The target was arsenate reductase from Rhodobacterales.

Target sequence: MLIYGLKNCDTCRKAMRSLPDAKLIDVRADGVPVDVMGQAFNTFGDALVNKRSTTWRALTESQRAEDTLELLSEHPALMKRPLIACNDKVFLGWNNEIEADIKALS

Starting antibody Fv, with heavy (HC) and light (LC) chains each numbered sequentially: VH: EVQLVESGGDLVKPGGSLKLSCAASRFTLNKRGMSWVRQTPDKRLEWVATIYSRLNLIYYPDSVKGRFTISRDNAKNTLYLQMSSLRSEDTAMYYCARSRHSAMAYWGQGTSVTVSS VL: DVVMTQTPLSLPVSLGDQASISCRSSQSLVKGDGTLYLHWYLQKPGQSPKVLMYKVSNRASGVSDRFSGSGSGTDFTLKISRVEAEDLGVYFCSQSTNSPYTFGAGTKLELK

Modelled complex:
Amino acid sequence: MLIYGLKNCDTCRKAMRSLPDAKLIDVRADGVPVDVMGQAFNTFGDALVNKRSTTWRALTESQRAEDTLELLSEHPALMKRPLIACNDKVFLGWNNEIEADIKALS
Amino acid sequence: EVQLVESGGDLVKPGGSLKLSCAASRFTLNKRGMSWVRQTPDKRLEWVATIYSRLNLIYYPDSVKGRFTISRDNAKNTLYLQMSSLRSEDTAMYYCARSRHSAMAYWGQGTSVTVSS
Amino acid sequence: DVVMTQTPLSLPVSLGDQASISCRSSQSLVKGDGTLYLHWYLQKPGQSPKVLMYKVSNRASGVSDRFSGSGSGTDFTLKISRVEAEDLGVYFCSQSTNSPYTFGAGTKLELK
Repeated sequence: MLIYGLKNCDTCRKAMRSLPDAKLIDVRADGVPVDVMGQAFNTFGDALVNKRSTTWRALTESQRAEDTLELLSEHPALMKRPLIACNDKVFLGWNNEIEADIKALS
Repeated sequence: EVQLVESGGDLVKPGGSLKLSCAASRFTLNKRGMSWVRQTPDKRLEWVATIYSRLNLIYYPDSVKGRFTISRDNAKNTLYLQMSSLRSEDTAMYYCARSRHSAMAYWGQGTSVTVSS
Repeated sequence: DVVMTQTPLSLPVSLGDQASISCRSSQSLVKGDGTLYLHWYLQKPGQSPKVLMYKVSNRASGVSDRFSGSGSGTDFTLKISRVEAEDLGVYFCSQSTNSPYTFGAGTKLELK
């Protein structure tokens, strides 16, 4: 089970505390594997992009018009976090429903 | 302004192969979502392939999966569609397109493929 | 596969008329944060398709404000407030929510 996020992300830390067997992958340092990113994009689309981030607000309108996958490749910090990969499924964010769903897979 | 020029369309027999090219100018392919779309003789549009350039993530519909391969050459700024095991239903005008806002924002002029005995 | 159904298939008009074109999807086009991946294209006679509207209601660059798009869930509408000669051609809706990406059969806007 892999958690894709940032070391300084509070929701990522919450997920890690609830999922002791999970490994955190820092997306700035290590990125997201293409198969995981493809599955996430198929599931979530533009919802993967954190449009409330400082990074998003710094983009031009032309940059924001580019495809989500190109934006996330260029700016990993734009990805909403955590992105959790478990048993060929992907989950975005952290809440009680996501926690219950992931634990039911175990 | 973005410019896309397709080429390589031809008359081929069923079971044959053909490679289409799409030369891009005034932008670089390597950071862009690119697609092939075909328009059949009845004027219907059918999506054929998409490549997301930085990840090399590729999508096909079942109608062409295993027979068609989308690729690119970043040095030549050119998108390709390698078609094999061609069927009469592959007869169409083939367009390349660049995406923006998740839509196909820019289209070329097309190249004609006819698959006939 | 998501089936896109356009009505009418042919829409005869006079210049200056209002026009309305319907597009219906066989399933919801909502993905993720509520974004609807429904787009409109115009193909003028002898030309390749061109994007007209993206994500329901957003006009592409250079598109007149006479065009507006609306809809939700599975039902979408493109409206032209006053038809001009350059608006004539075939209008396609499309969805990019789910692979395979699919198009409607087109609506031909033509003079009476």

All structures and effects on binding described here were computed predictions, not measured results.

## Variant 1

HC G33Y + LC Y37G made predicted binding go down sharply. In the starting design, the backbone of HC Gly33 (CDR-H1) hydrogen-bonded to target Asp67, while LC Tyr37 (CDR-L1) packed against and hydrogen-bonded to target Asp46. The variant could not be placed reliably on the target, so neither the added ring nor the deleted one could be singled out.

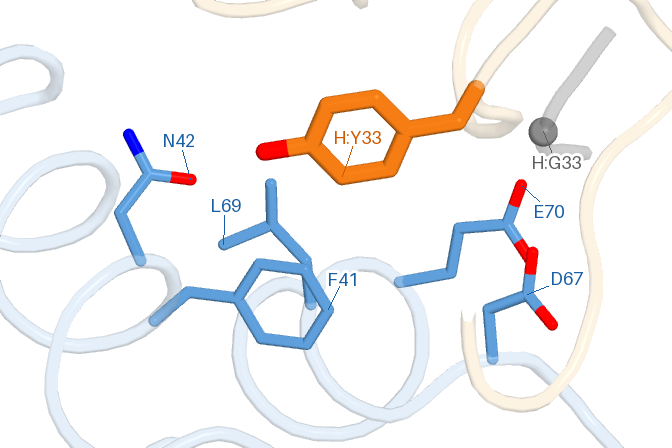
HC G33Y near target Asp67, Leu69 and Glu70, with the old side chain in gray, the new one in orange and target residues in blue. In every panel, a dashed line is a polar contact in that particular model; the discussion ignores those that don't recur across predictions.

## Variant 2

The predicted outcome of HC S53N + HC R100K was a less stable complex. HC Ser53 (CDR-H2) had made a backbone hydrogen bond to target Glu70, and HC Arg100 (CDR-H3) a salt bridge to target Glu66. Lysine preserved the charge, but with the variant's binding mode uncertain, the contacts offered no explanation.

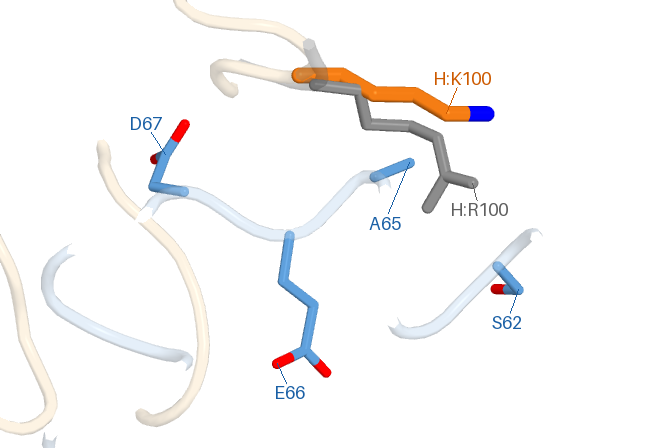
HC R100K with target Ser62, Ala65, Glu66 and Asp67.

## Variant 3

LC D33Y + LC Y37I, both within CDR-L1, had a roughly neutral influence on predicted binding. LC Tyr33 only grazed target Ala47, against which the aspartate had packed, and LC Ile37 could not reproduce the tyrosine's hydrogen bonds to target Asp46. Those bonds therefore seemed dispensable. The starting sequence remained the working design.

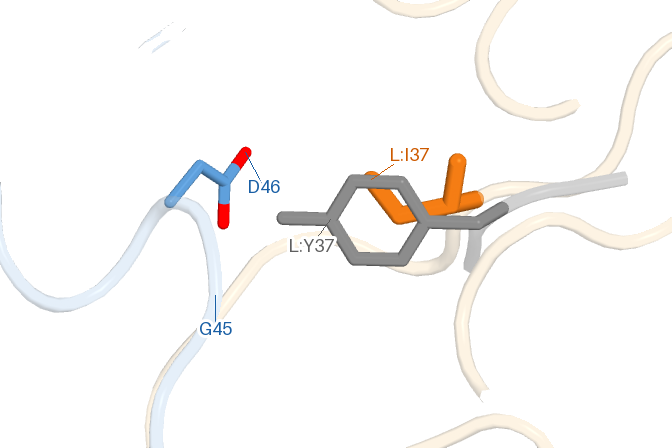
LC Y37I with target Gly45 and Asp46.

## Variant 4

For predicted binding, HC R54G + HC H101N was beneficial, and this became the working design. HC Arg54 had packed on target Glu70 and Ser73 and formed a salt bridge with Glu74; the glycine instead made a backbone hydrogen bond to Ser73. HC Asn101 kept the histidine's backbone bond to target Ala65 but not its packing.

Meanwhile, HC Lys31 and HC Ser53 reached target Glu74, and HC Tyr52 packed on Glu70. Removing the long arginine may have let its neighbors settle against this helix, though the two substitutions were not separated.

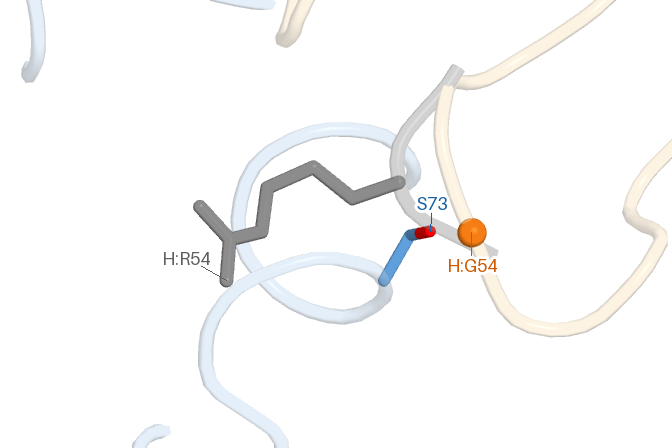
HC R54G with target Ser73, the old binder overlaid on the new pose.

## Variant 5

Incorporating HC R100H + LC D33I was predicted to reduce affinity. HC His100 packed on target Ala65, where the arginine had by now made only glancing contact. LC Ile33 lost the aspartate's packing and hydrogen bond to the backbone of target Ala47. That loss, with less positive charge near the target's acidic loop, may have outweighed relief from repulsion by target Asp46.

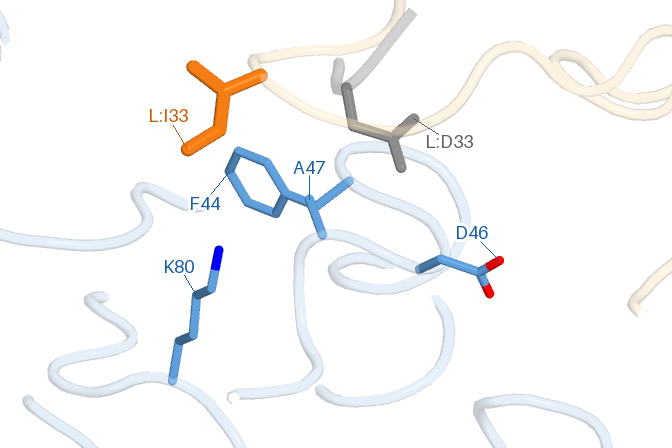
LC D33I with target Phe44, Asp46, Ala47 and Lys80.

## Variant 6

With HC K31R + HC Y52N, predicted binding fell steeply. HC Lys31 had rested against target Glu74, and HC Tyr52 against Asp67, Leu69 and Glu70. No dependable model of the complex emerged. Losing the broad aromatic surface seemed a likelier cause than exchanging one positive residue for another.

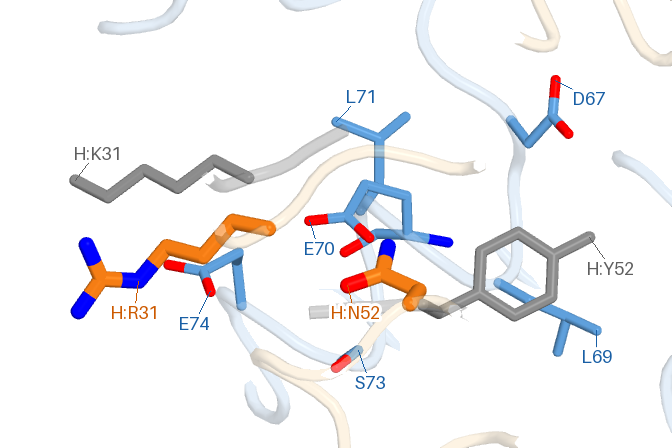
HC Y52N + HC K31R laid onto the earlier design's pose, with target Asp67, Leu69, Glu70 and Glu74.

## Variant 7

LC Y37Q + LC N98Y greatly stabilized the modelled complex and was carried forward. LC Gln37 gave up the tyrosine's contacts with target Gly45 and Asp46, leaving only a faint touch on Asp46. In CDR-L3, LC Asn98 had brushed target Asn42, whereas the tyrosine found no consistent partner.

These local contacts did not explain the gain. The binder shifted, however, giving HC Lys31 a salt bridge to target Glu74 and HC Gly33 and HC Gly54 backbone hydrogen bonds to target Asp67 and Glu70, respectively. The benefit may have come from this repositioning.

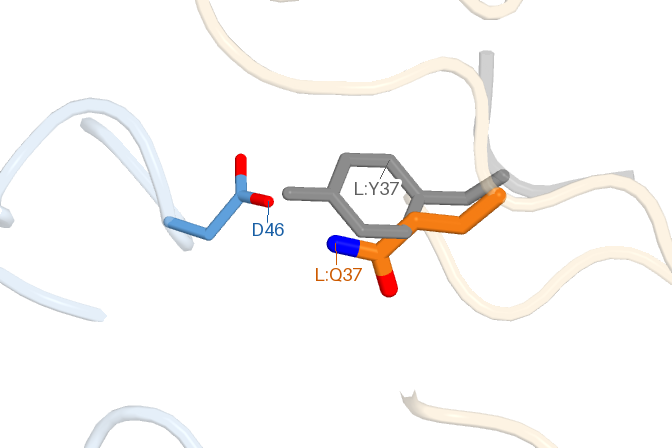
LC Y37Q with target Asp46, the old binder overlaid on the new pose.

## Variant 8

HC G33Y + LC T35S strongly disfavored binding in the model. LC Ser35 kept the threonine's hydrogen bonds to target Asp46 but lost its packing. HC Tyr33 gained contacts with target Phe41, Asp67, Leu69 and Glu70, yet the backbone bonds from HC Gly33 to Asp67 and from HC Ser53 and HC Gly54 to Glu70 disappeared. Together with variant 1, this suggested that the ring disrupted a close fit.

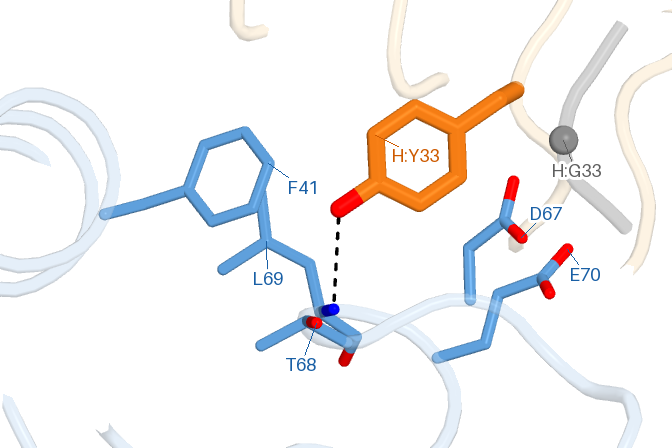
HC G33Y with target Phe41, Asp67, Thr68, Leu69 and Glu70.

## Variant 9

For predicted binding, HC K31Y + LC D33L was harmful. HC Tyr31 packed on target Ser73 and Glu74 but could not replace the lysine's salt bridge to Glu74. LC Leu33 likewise lost the aspartate's salt bridge to target Lys80 and merely skimmed Ala47. The new packing apparently did not make up for the lost charge pairs.

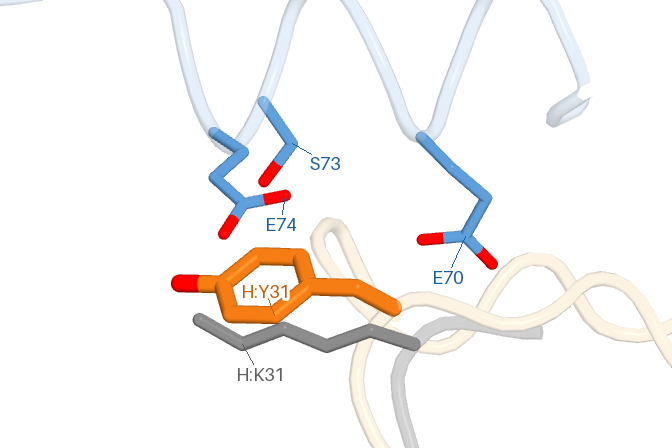
HC K31Y with target Glu70, Ser73 and Glu74.

## Variant 10

Incorporating HC L55P + LC K31N greatly reduced predicted affinity. HC Leu55 had packed on target Met37, Leu69 and Ser73, while the proline scarcely reached Val34. Its rigid ring may have distorted CDR-H2, since neighboring HC Gly54 lost its bond to target Ser73. LC Asn31 bonded to the backbone of target Thr43 and Phe44, but lost the lysine's bond to Asn42 and packing on Thr43.

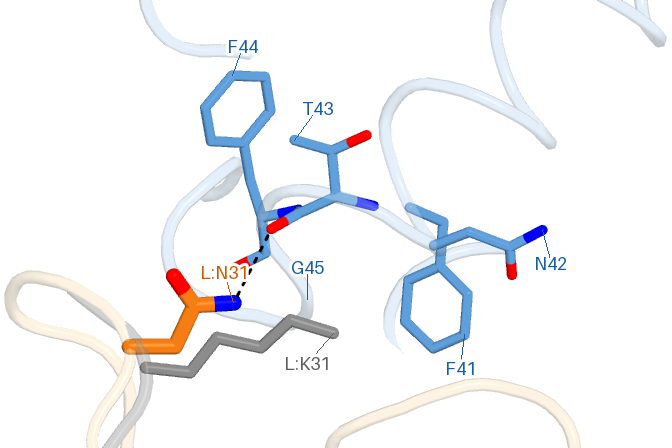
LC K31N with target residues Phe41 through Gly45.

## Variant 11

After HC Y52Q + HC S102L, predicted binding went far down. HC Tyr52 had packed on target Asp67 and Leu69, and HC Ser102 had lightly touched Asp67. As in variant 6, replacing the ring with an amide coincided with an unresolved binding mode. This pointed to the tyrosine, although crowding by the leucine remained possible.

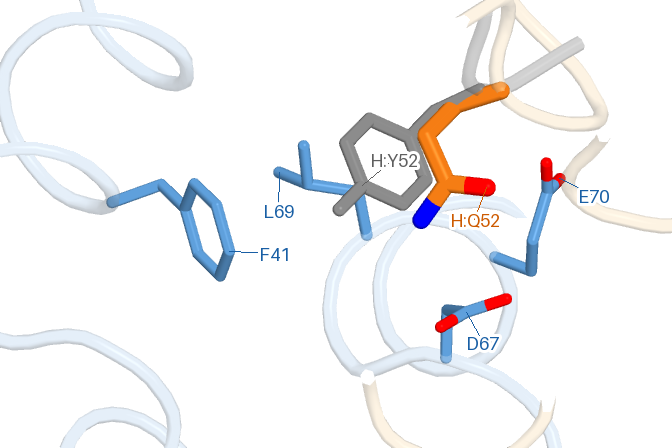
HC Y52Q laid onto the earlier design's pose, with target Phe41, Asp67, Leu69 and Glu70.

## Variant 12

HC S53N + HC Y59T left the predicted stability of the complex about unchanged, and was not adopted. HC Asn53 retained the hydrogen bond to target Glu70, as expected for a bond made through the backbone. The shorter HC Thr59 lost the tyrosine's bond to target Asn42, apparently at little cost. The tolerance of asparagine here hinted that HC R100K had caused the decline in variant 2.

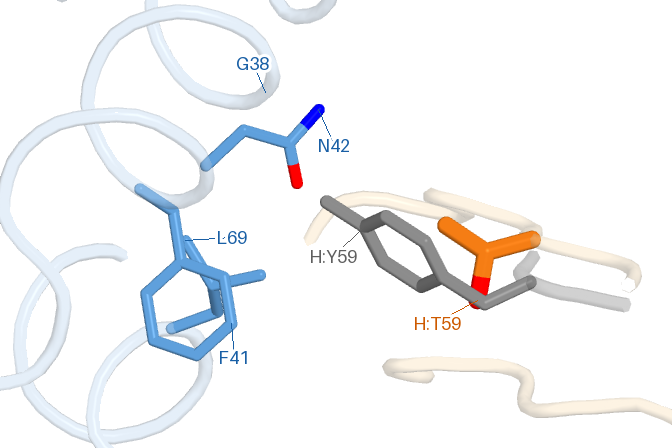
HC Y59T with target Gly38, Phe41, Asn42 and Leu69.

## Variant 13

LC K31S + LC T35K, both within CDR-L1, weighed heavily against predicted binding. LC Ser31 lost the lysine's hydrogen bond to the backbone of target Asn42 and its packing on Thr43 and Phe44, probably for lack of reach. LC Lys35 made no lasting contact, whereas the threonine had packed on and hydrogen-bonded to target Asp46. A complementary charge evidently did not guarantee a salt bridge.

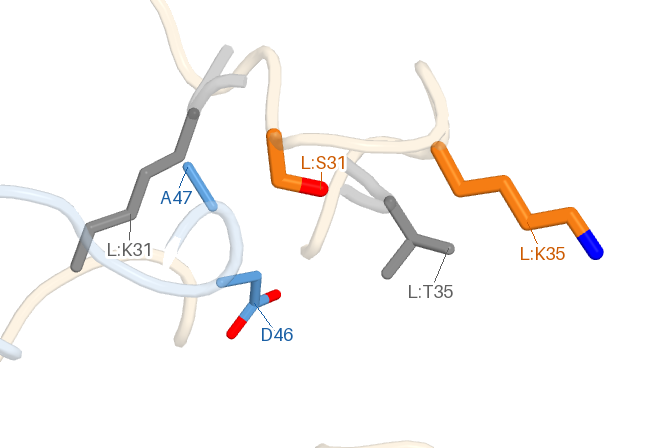
LC K31S + LC T35K with target Asp46 and Ala47, the old binder overlaid on the new pose.

## Variant 14

In the model, HC R32Y + LC D33E was very harmful to binding. HC Tyr32 lost the arginine's packing and salt bridge with target Glu66, and LC Glu33 failed to keep the aspartate's bridge to target Lys80. The binder moved, and HC Lys31 also lost its bridge to target Glu74. This broad loss of charge pairing plausibly accounted for the drop.

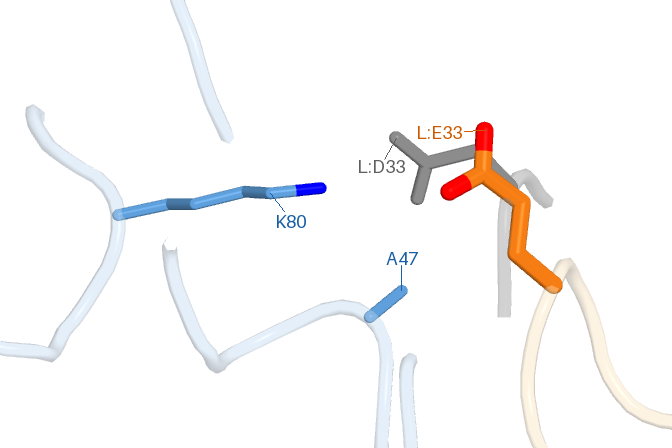
LC D33E with target Ala47 and Lys80.

## Variant 15

Incorporating HC L55N + LC S99L was predicted to boost affinity, making this the working design. HC Asn55 surrendered the leucine's packing on target Met37, Leu69 and Ser73. In CDR-L3, LC Ser99 had lacked a steady partner, but the leucine packed on target Phe41 and made a backbone hydrogen bond to Asn42.

The pose shifted, bringing HC Tyr52 against target Glu70 and Ser73. Covering Phe41 with a hydrophobic side chain was a plausible source of the gain, but neither substitution was tested alone.

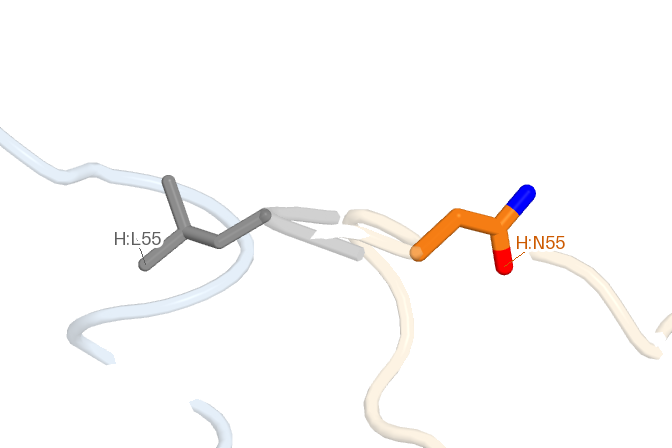
HC L55N, the old binder overlaid on the new pose, with no target residue close enough to draw.

## Variant 16

With HC S102G + LC D33W, predicted binding stayed about level. HC position 102 made only marginal contact with the target loop around Asp67, both before and after. LC Trp33 kept the backbone hydrogen bond to target Asp46, removed a nearby like charge and packed on Asp46 and Ala47. The contacts did not explain why this brought no gain, and the working design was retained.

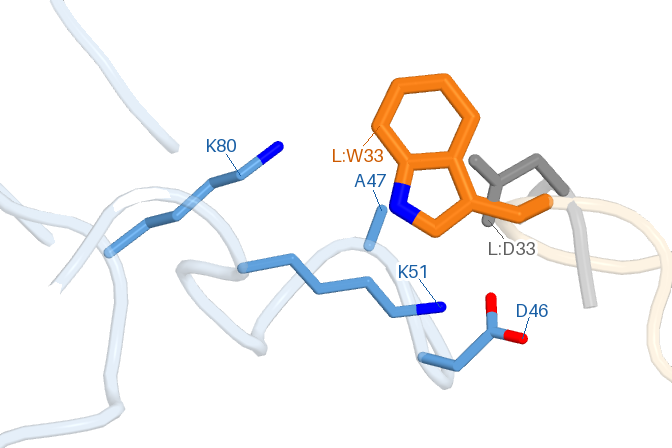
LC D33W with target Asp46, Ala47, Lys51 and Lys80.

## Variant 17

The predicted outcome of HC G33A + LC D33E was an essentially unchanged complex, so neither was kept. HC Ala33 lost the glycine's backbone bond to target Glu70, and LC Glu33 lost the aspartate's to target Asp46. A methyl group thus seemed tolerable at HC position 33. The result also cast suspicion on HC R32Y in variant 14, although the pose had since changed.

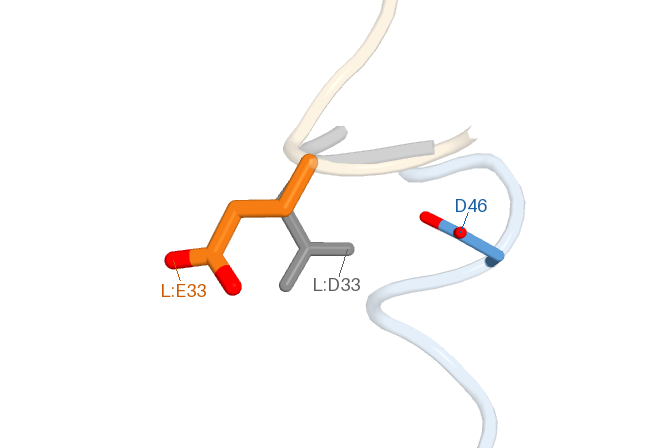
LC D33E with target Asp46.

## Variant 18

LC Y98F + LC L99F, both within CDR-L3, disfavored predicted binding. LC Tyr98 had come to pack on target Asn42, which the phenylalanine hardly touched. LC Phe99 preserved the leucine's contacts and added target Leu69, but HC Tyr52 and HC Asn56 lost their hold on target Ser73. The larger ring may have nudged the binder away, or the missing hydroxyl may have mattered.

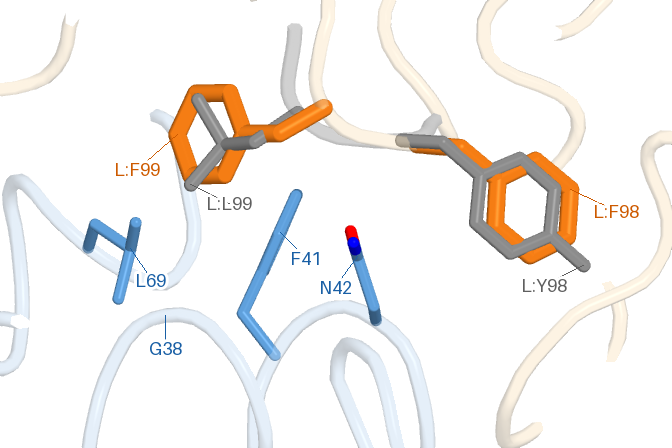
LC L99F + LC Y98F with target Gly38, Phe41, Asn42 and Leu69.

## Final design

Variant 15 was the best overall, with a confidently modelled interface and far stronger predicted binding than the start. It carried HC R54G + HC L55N + HC H101N and LC Y37Q + LC N98Y + LC S99L.

Final sequence: VH: EVQLVESGGDLVKPGGSLKLSCAASRFTLNKRGMSWVRQTPDKRLEWVATIYSGNNLIYYPDSVKGRFTISRDNAKNTLYLQMSSLRSEDTAMYYCARSRNSAMAYWGQGTSVTVSS VL: DVVMTQTPLSLPVSLGDQASISCRSSQSLVKGDGTLQLHWYLQKPGQSPKVLMYKVSNRASGVSDRFSGSGSGTDFTLKISRVEAEDLGVYFCSQSTYLPYTFGAGTKLELK

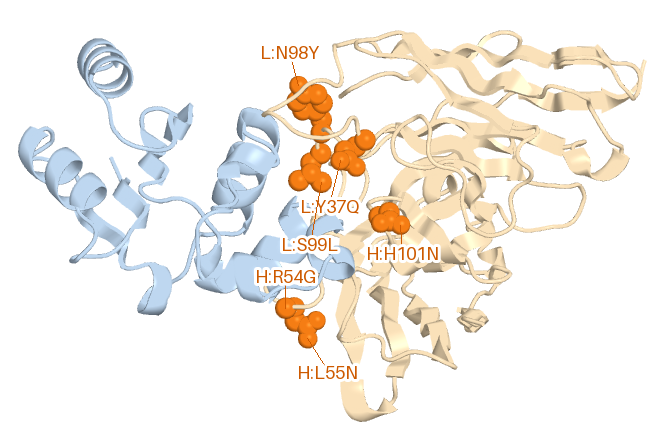
The final complex, with the target in pale blue, the binder in pale orange and side chains that differ from the start as orange spheres.

## What the predictions favored

Against the target's Leu69–Glu74 helix, the predictions favored a close-fitting CDR-H2: an aromatic ring at HC Tyr52, hydrogen bonds from HC Ser53, HC Gly54 and HC Asn56, and hydrophobic packing from HC Leu57. Nearby, HC position 33 suited glycine or alanine.

On the target's Phe41–Asp46 stretch, they favored the long side chain of LC Lys31, leucine at LC position 99 against Phe41, and tyrosine at LC position 98 against Asn42. LC position 33 accepted varied side chains, and the tyrosine hydrogen bonds at LC position 37 and HC position 59 appeared optional.

Changes to avoid were tyrosine at HC position 33, amides in place of HC Tyr52, proline at HC position 55 and shortening LC Lys31. Variants replacing HC Lys31, HC Arg32, HC Arg100 or LC Thr35 also fared worse, although these residues made no firm contact in the final model. Because substitutions always came in pairs, each preference remained an inference, and extra contacts alone did not reliably improve predicted binding.